How does a small helical protein grip a surface that is both greasy and charged? The target, an RNA polymerase ECF sigma factor from Actinomycetes, offers leucines and aromatic rings interspersed with arginines and acidic residues. A binder has to cover the former without stranding the latter away from water or a partner.

The target sequence is: MSVEQHGPRVPAWESAYCDYFHARQRGFMRTSYAILGSWPAAEDATQTTFTQLYVHWPRIRPGGLDAYARRILVNTCFSAVRSRRRELVVEEVPEASEPPPAHDQRLDLFDALRTLSPRDRAVLALRFLDDLPVAEVAAVLRLPEGTVKSQTSRALDRLQAVLATPQETSHDH

The starting design, an 80-residue minibinder, is: MSEKELEEEVEKLMEELIKGFPPEEREAVENSPELRETLKKIIKKVLKKIESGEVNISEGQKKALLSAQFEIAFYEFKRR

The two are predicted to dock like this:
Amino acid sequence: MSVEQHGPRVPAWESAYCDYFHARQRGFMRTSYAILGSWPAAEDATQTTFTQLYVHWPRIRPGGLDAYARRILVNTCFSAVRSRRRELVVEEVPEASEPPPAHDQRLDLFDALRTLSPRDRAVLALRFLDDLPVAEVAAVLRLPEGTVKSQTSRALDRLQAVLATPQETSHDH
Amino acid sequence: MSEKELEEEVEKLMEELIKGFPPEEREAVENSPELRETLKKIIKKVLKKIESGEVNISEGQKKALLSAQFEIAFYEFKRR
């Protein structure tokens, strides 16, 4: 430990970067997971985001940091979705969807959530996991506030249609 | 609503939502004050948004939203 004159050659701003990483890493993981539906993919997207933040950190205005970081995160997630779609098209659609659930479980819930578009999931995650007001979601997604409001409403309708129907153990899977 | 009414609604929603989860996840809620508090905070946040008029959502939409958030919370909790 000591931090005397032989302290590391890290830039002075690196402490602030580490503080931000620790404050946001878990939330960014949850948001990425909501969008991508895969924890490994969420880890990759979150890491990509923080790598870009590190590279650009000295140039980021402190007052705009959170909006900038979230825009990188969401764009990284959307790029990852597009890359996966291209791979699926090239390889053919995977064989049949899974047989009936082996357990009364979150796997069935996630299969249902994946029928929502990535944009629907992003709007819901920003509004309800990150608790951002409509104006901030609009800035992150580069959409008018009215569009964010209507997308939120439609995403909630679709989420309800997929999940809230009393299909508890009913045959509709 | 009063704080007492809010707590009663929170407990009711939590019980209703975790019924559909595997027994080990229900046991995790029972055995982890931290997880229980996280789930209660999720419910309280959504209820406050509804009460303030920030969102206008149906009961079905509310339950669906909370279910999705609970699933994320459970998954994160298990990833130590």

All structures and binding outcomes here are computer predictions, not measurements. Each trial mutates the parent, meaning the best design so far, and is compared with it.

## Trial 1: Positions 69 and 79

In the binder's fourth helix, Gln69 rests on the target's Phe128 and Leu129, while Arg79 lies against its Trp39 and forms a salt bridge with its Glu43. Is complex formation favoured or disfavoured by Gln69→Arg + Arg79→Phe?

Prediction: Strongly disfavoured. Arg69 loses Phe128 and brings positive charge close to the target's Arg30, while Phe79 finds no lasting contact. Repulsion and the lost salt bridge could both contribute. The parent stays.

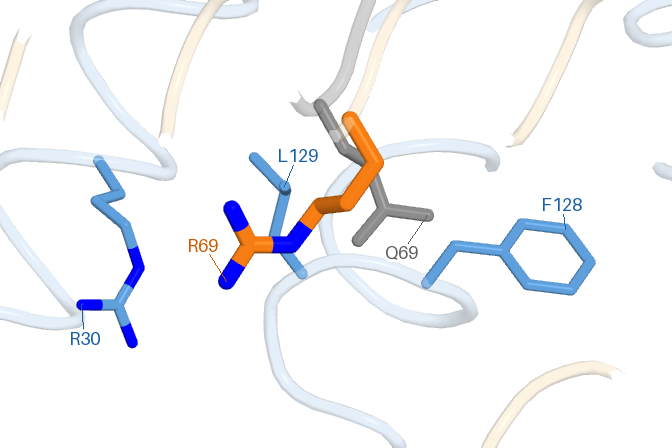
Gln69→Arg beside target Arg30, Phe128 and Leu129, with the old side chain gray, the new one orange and target residues blue. The close-ups each come from a single predicted structure, whose polar contacts are dashed; the text goes by what most predictions agree on, which may be fewer bonds.

## Trial 2: Positions 60 and 64

Earlier in that helix, Gly60 grazes the target's Gln160, and Ala64 sits against its Leu159 and Gln160. Can the Gly60→Tyr + Ala64→Met variant out-bind the parent?

Prediction: No, it falls far short. Both larger side chains reach the target's Leu163, but farther along, binder residues 71, 75 and 79 each lose a contact. Extra bulk at one end may unseat the rest of the helix.

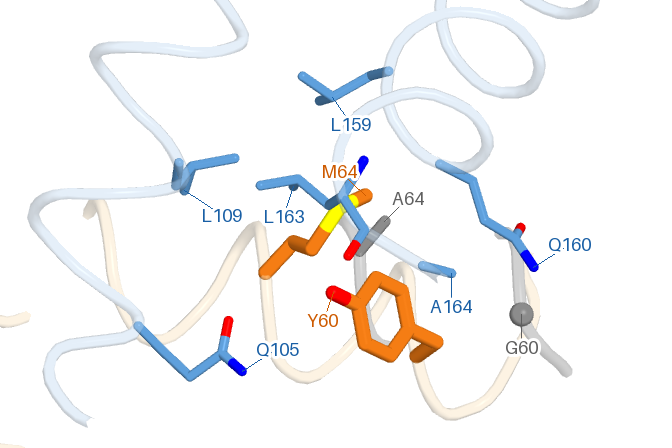
Gly60→Tyr + Ala64→Met near target Leu159, Gln160 and Leu163.

## Trial 3: Positions 58 and 78

The binder's Ser58, in a loop, only brushes the target's Gln160, and Lys78 in helix 4 has no regular partner. Does Ser58→Leu + Lys78→Glu compromise recognition of the target?

Prediction: Yes, recognition is compromised. Glu78 pairs with the target's Arg26 and Arg30, Leu58 makes no stable contact, and the binder docks differently. The new salt bridges may come at the expense of a better arrangement.

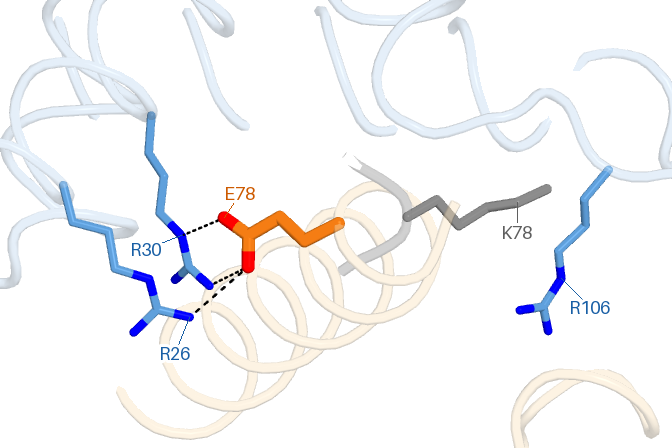
Lys78→Glu with target Arg26, Arg30 and Arg106.

## Trial 4: Positions 45 and 65

Lys45, in the binder's third helix, forms a salt bridge with the target's Asp131. Leu65, in the fourth, nestles against the target's Phe128 and Leu156. Would Lys45→Leu + Leu65→Ile be a step backward?

Prediction: No, more like standing still, so the parent stays. Ile65 keeps both hydrophobic partners and adds the target's Leu159, while Leu45 gives up the bridge. Either both changes matter little or they cancel.

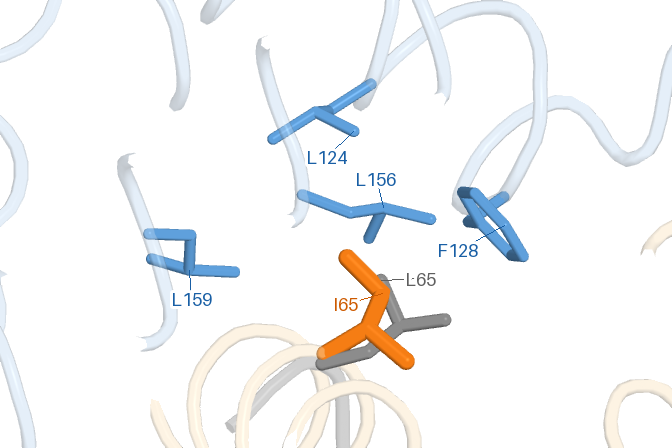
Leu65→Ile among target Phe128, Leu156 and Leu159.

## Trial 5: Positions 49, 64 and 65

Lys49, in binder helix 3, lies on the target's Phe128 and pairs with its Asp131. Ala64 and Leu65 together cover the target's Phe128, Leu156, Leu159 and Gln160. Good or bad for binding: Lys49→Ala + Ala64→Met + Leu65→Ala?

Prediction: Very bad. No reliable docking arrangement emerges, so new contacts cannot be read. Stripping two side chains from Phe128 is a plausible cause, though Met64 has now appeared in two heavy losses.

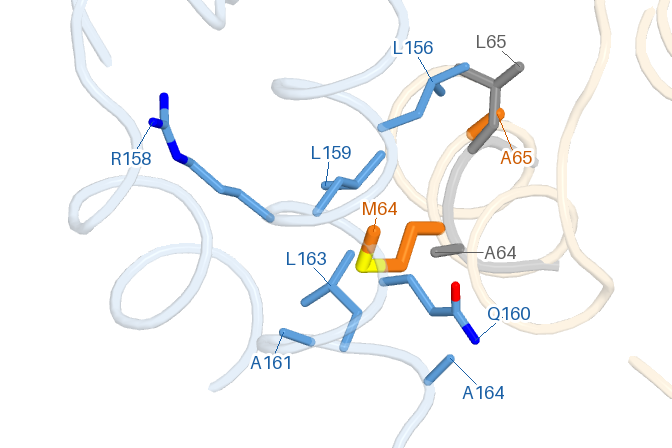
Ala64→Met + Leu65→Ala, laid onto the parent's pose, near target Leu156, Leu159 and Gln160.

## Trial 6: Positions 69 and 76

The binder's Gln69 contacts target Phe128 and Leu129. Two turns along, Glu76 bridges target Arg26 and Arg30 and touches Trp39. Does Gln69→Asn + Glu76→Met favour or disfavour the complex?

Prediction: It strongly disfavours it. Again the binder's placement is uncertain. Methionine cannot balance the arginines, and asparagine may be too short to replace glutamine, but the two effects cannot be separated.

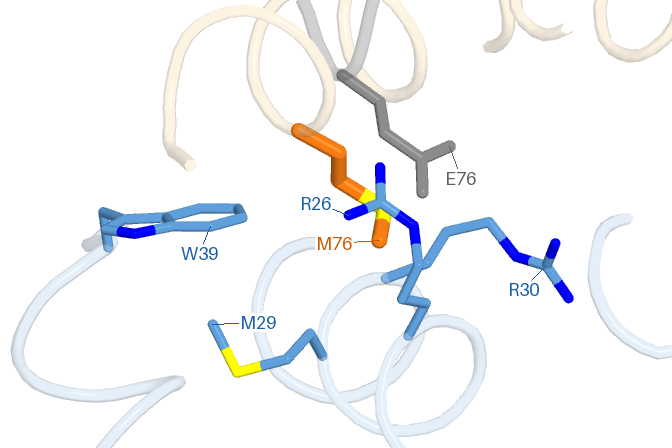
Glu76→Met with target Arg26, Arg30 and Trp39.

## Trial 7: Positions 21 and 71

The binder's Phe21 sits in a loop without a consistent target contact. Glu71, in helix 4, lies against target Arg106, Leu109 and Phe110. Can Phe21→Tyr + Glu71→Lys beat the parent?

Prediction: No, it ties. Tyr21 stays unengaged, and Lys71 merely skims the target's Gln105. Tolerance of a charge reversal suggests that the glutamate contributes little.

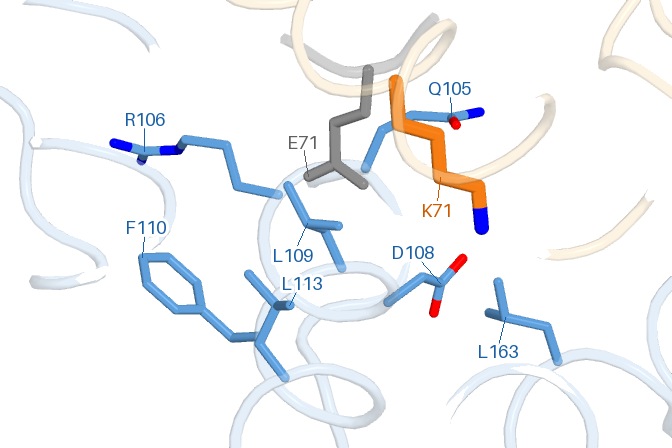
Glu71→Lys near target Gln105, Arg106, Leu109 and Phe110.

## Trial 8: Positions 21 and 71 again

The parent still has an idle Phe21, with Glu71 on target Arg106, Leu109 and Phe110. Does recognition suffer with Phe21→His + Glu71→Arg?

Prediction: No, it is essentially unaffected. His21 finds no partner, and Arg71 retains only Leu109. Three charged side chains now perform alike at 71, perhaps because none suits this largely hydrophobic patch.

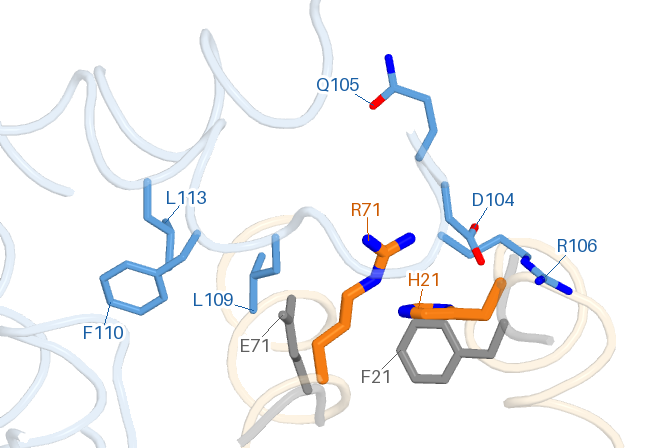
Phe21→His + Glu71→Arg with target Arg106, Leu109 and Phe110.

## Trial 9: Positions 71 and 75

One turn beyond Glu71 and its Arg106, Leu109 and Phe110 patch, the binder's Tyr75 leans on target Tyr33 and Trp39. Would Glu71→Phe + Tyr75→Leu set the binder back?

Prediction: No, it is a step forward, and both mutations enter the parent. Phe71 keeps all three partners and adds the target's Leu113, while Leu75 still meets both aromatic rings. Covering a greasy patch with a ring instead of a charge is a likely benefit, although neither mutation is tested alone.

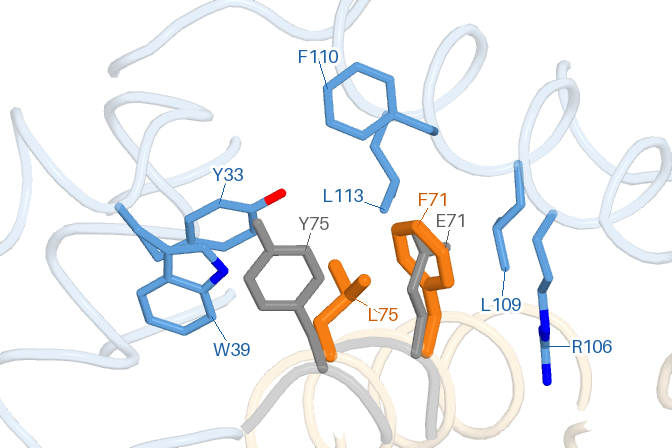
Glu71→Phe + Tyr75→Leu with target Tyr33, Trp39, Leu109, Phe110 and Leu113.

## Trial 10: Positions 54 and 71

Glu54, in the loop before binder helix 4, pairs with target Arg127. Phe71 covers target Arg106, Leu109, Phe110 and Leu113. Is Glu54→Arg + Phe71→Tyr good or bad for binding?

Prediction: Bad. Arg54 loses the salt bridge, and Tyr71 lets go of Phe110 and Leu113. The charge reversal could be responsible, as could a hydroxyl that is costly to bury. New hydrogen bonds from binder Lys49 and Gln69 to the target backbone do not compensate.

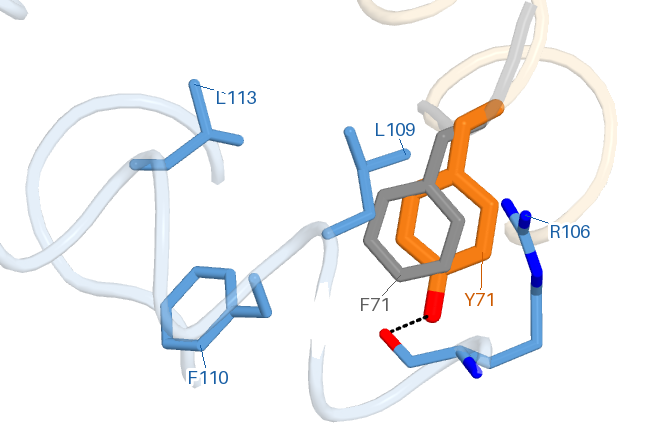
Phe71→Tyr with target Arg106, Leu109, Phe110 and Leu113.

## Trial 11: Positions 54, 57 and 58

In the same binder loop, Glu54 bridges target Arg127, while Ile57 and Ser58 just reach target Leu156 and Gln160, respectively. Is complex formation favoured or disfavoured by Glu54→Asp + Ile57→Met + Ser58→Asn?

Prediction: Favoured, and all three are carried forward. Asp54 keeps the bridge and adds a backbone hydrogen bond with Arg127. Flexible Met57 settles on target Phe128 and Leu156, while Asn58 remains peripheral. Binder Lys49 and Gln69 also gain hydrogen bonds to the target backbone. A snugger loop probably explains the gain, but the credit belongs to the set.

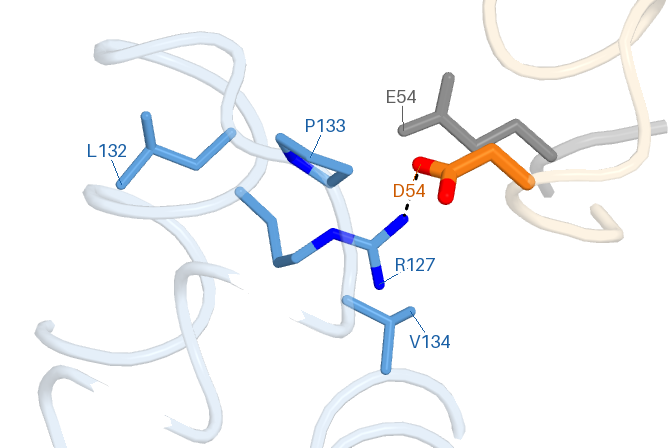
Glu54→Asp near target Arg127, Leu132 and Pro133.

## Trial 12: Positions 59 and 75

In binder helix 4, Glu59 has no fixed partner, and Leu75 now touches only the target's Tyr33. Can Glu59→Lys + Leu75→Ser out-bind the parent?

Prediction: No, the two are level, and the parent stays. Lys59 remains free, while Ser75 hydrogen-bonds to target Tyr33 and Trp39. Both rings carry polar groups, so hydrogen bonding may substitute for hydrophobic contact.

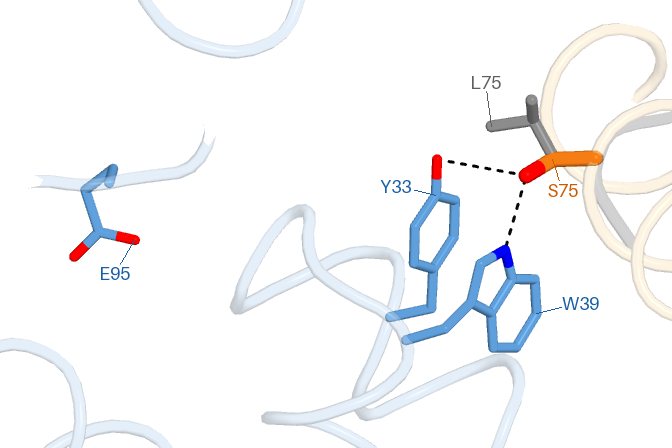
Leu75→Ser beside target Tyr33 and Trp39.

## Trial 13: Positions 75 and 76

The binder's Leu75 rests on target Tyr33, and its neighbour Glu76 bridges target Arg26 and Arg30. Does Leu75→Lys + Glu76→Asp compromise recognition?

Prediction: No, recognition is about the same. Lys75 lies along target Tyr33 and Trp39, presumably using its hydrocarbon stem. Asp76 loses Arg26 but holds Arg30, which may be enough.

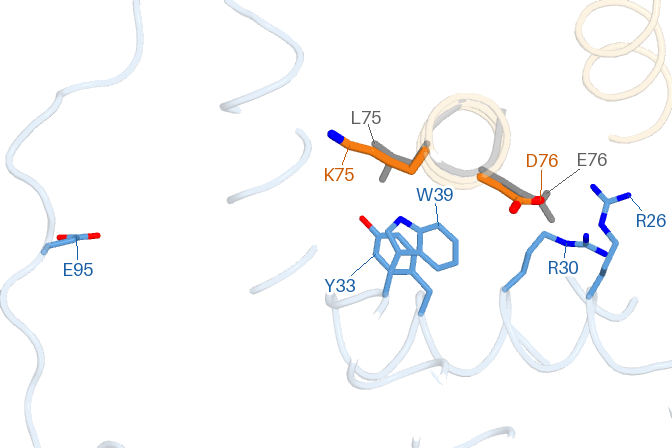
Leu75→Lys + Glu76→Asp with target Arg26, Arg30, Tyr33 and Trp39.

## Trial 14: Positions 19 and 25

Lys19, in binder helix 1, makes no lasting target contact, whereas Glu25 in helix 2 pairs with target Arg106. Would Lys19→Pro + Glu25→His be a step backward?

Prediction: No, nor a step forward. Neither new residue engages the target, and binder Pro22 and Phe71 also lose Arg106. That arginine appears to supply little of the predicted grip.

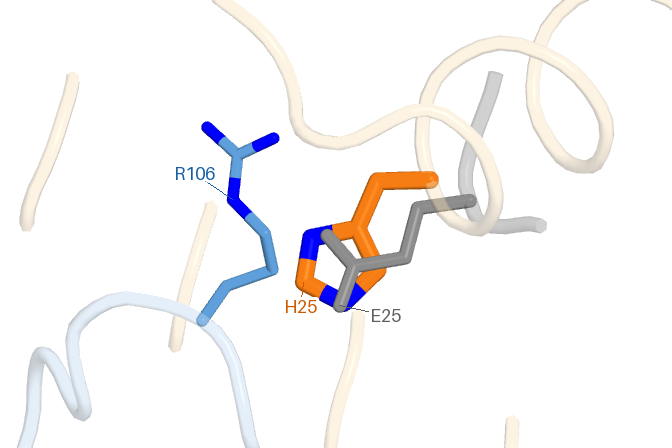
Glu25→His near target Arg106.

## Trial 15: Positions 25 and 76

The parent's Glu25 pairs with target Arg106, and its Glu76 with target Arg26 and Arg30. Good or bad for binding: Glu25→Tyr + Glu76→Asp?

Prediction: Neither. Tyr25 finds no partner and binder Phe71 loses some contact, while Asp76 this time holds both arginines. Either acid seems to serve at 76, and the bridge from 25 again looks dispensable.

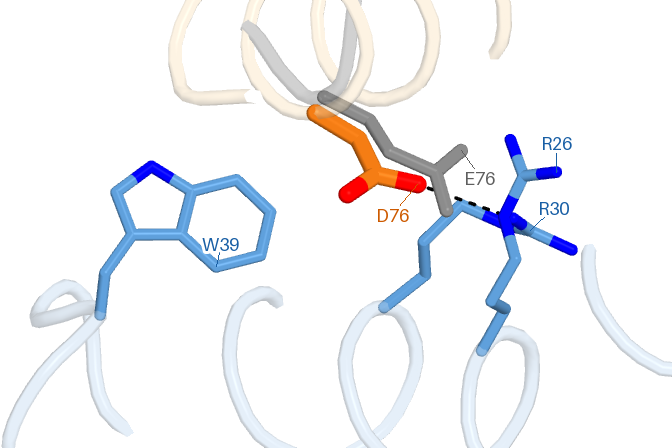
Glu76→Asp with target Arg26, Arg30 and Trp39.

## Trial 16: Positions 21 and 22

In the current parent, loop residues Phe21 and Pro22 both lean on target Arg106. Does Phe21→Glu + Pro22→Ala favour or disfavour complex formation?

Prediction: Neither; formation is unaffected. Both contacts disappear without evident cost, suggesting that this loop is peripheral.

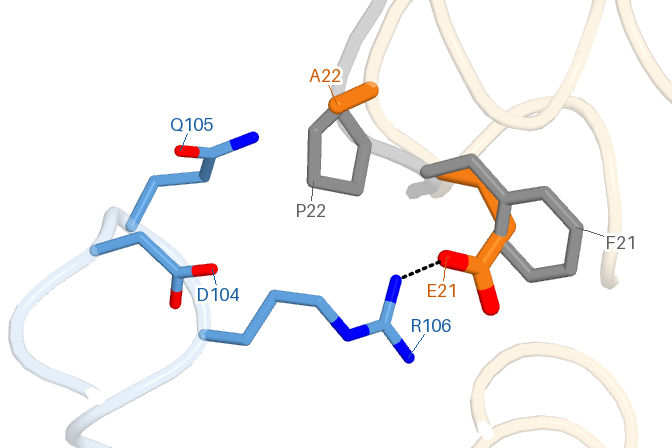
Phe21→Glu + Pro22→Ala near target Asp104, Gln105 and Arg106.

## What this target wants

The best design comes from trial 11. It carries Glu54→Asp + Ile57→Met + Ser58→Asn + Glu71→Phe + Tyr75→Leu and is predicted to bind far better than the starting design, with a confidently modelled interface.

Its sequence is: MSEKELEEEVEKLMEELIKGFPPEEREAVENSPELRETLKKIIKKVLKKIESGDVNMNEGQKKALLSAQFFIAFLEFKRR

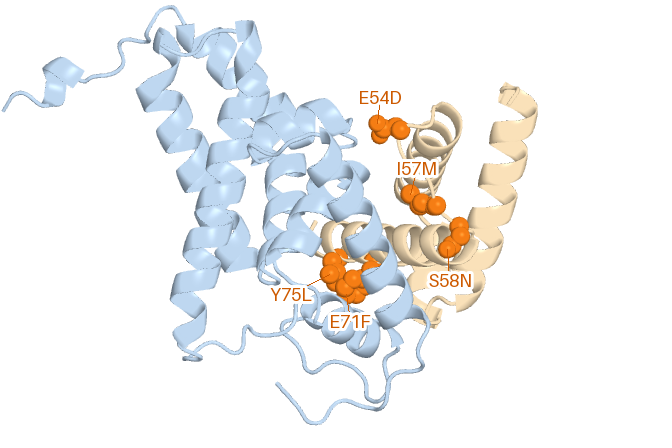
The final complex, with the target pale blue, the binder pale orange and side chains that differ from the start as orange spheres.

Because mutations come in groups, single-position preferences are inferences. The predictions favour an interface carried by binder helix 4 and the preceding loop. Its centre is hydrophobic: Met57 and leucine or isoleucine at 65 against target Phe128 and Leu156, small alanines at 64 and 68 against target Leu159, and Phe71 over target Leu109, Phe110 and Leu113. Binder Gln69 adds a hydrogen bond to the backbone of target Phe128, and Ile72 covers target Arg30 and Tyr33.

Around that centre, the predictions favour matched charges: binder Asp54 for target Arg127, Lys49 for Asp131, an acid at 76 for Arg30, and Arg79 for Glu43. Binder position 75 accepts leucine, serine or lysine, and positions 21, 22 and 25 are forgiving.

The predictions argue against combinations that add bulk at binder positions 60 and 64, trim 49 and 65, replace Gln69, remove the charges at 76 or 79, or place an arginine near one of the target's own. Extra contacts are no guarantee either: Tyr60 and Glu78 both gain them in designs predicted to bind worse.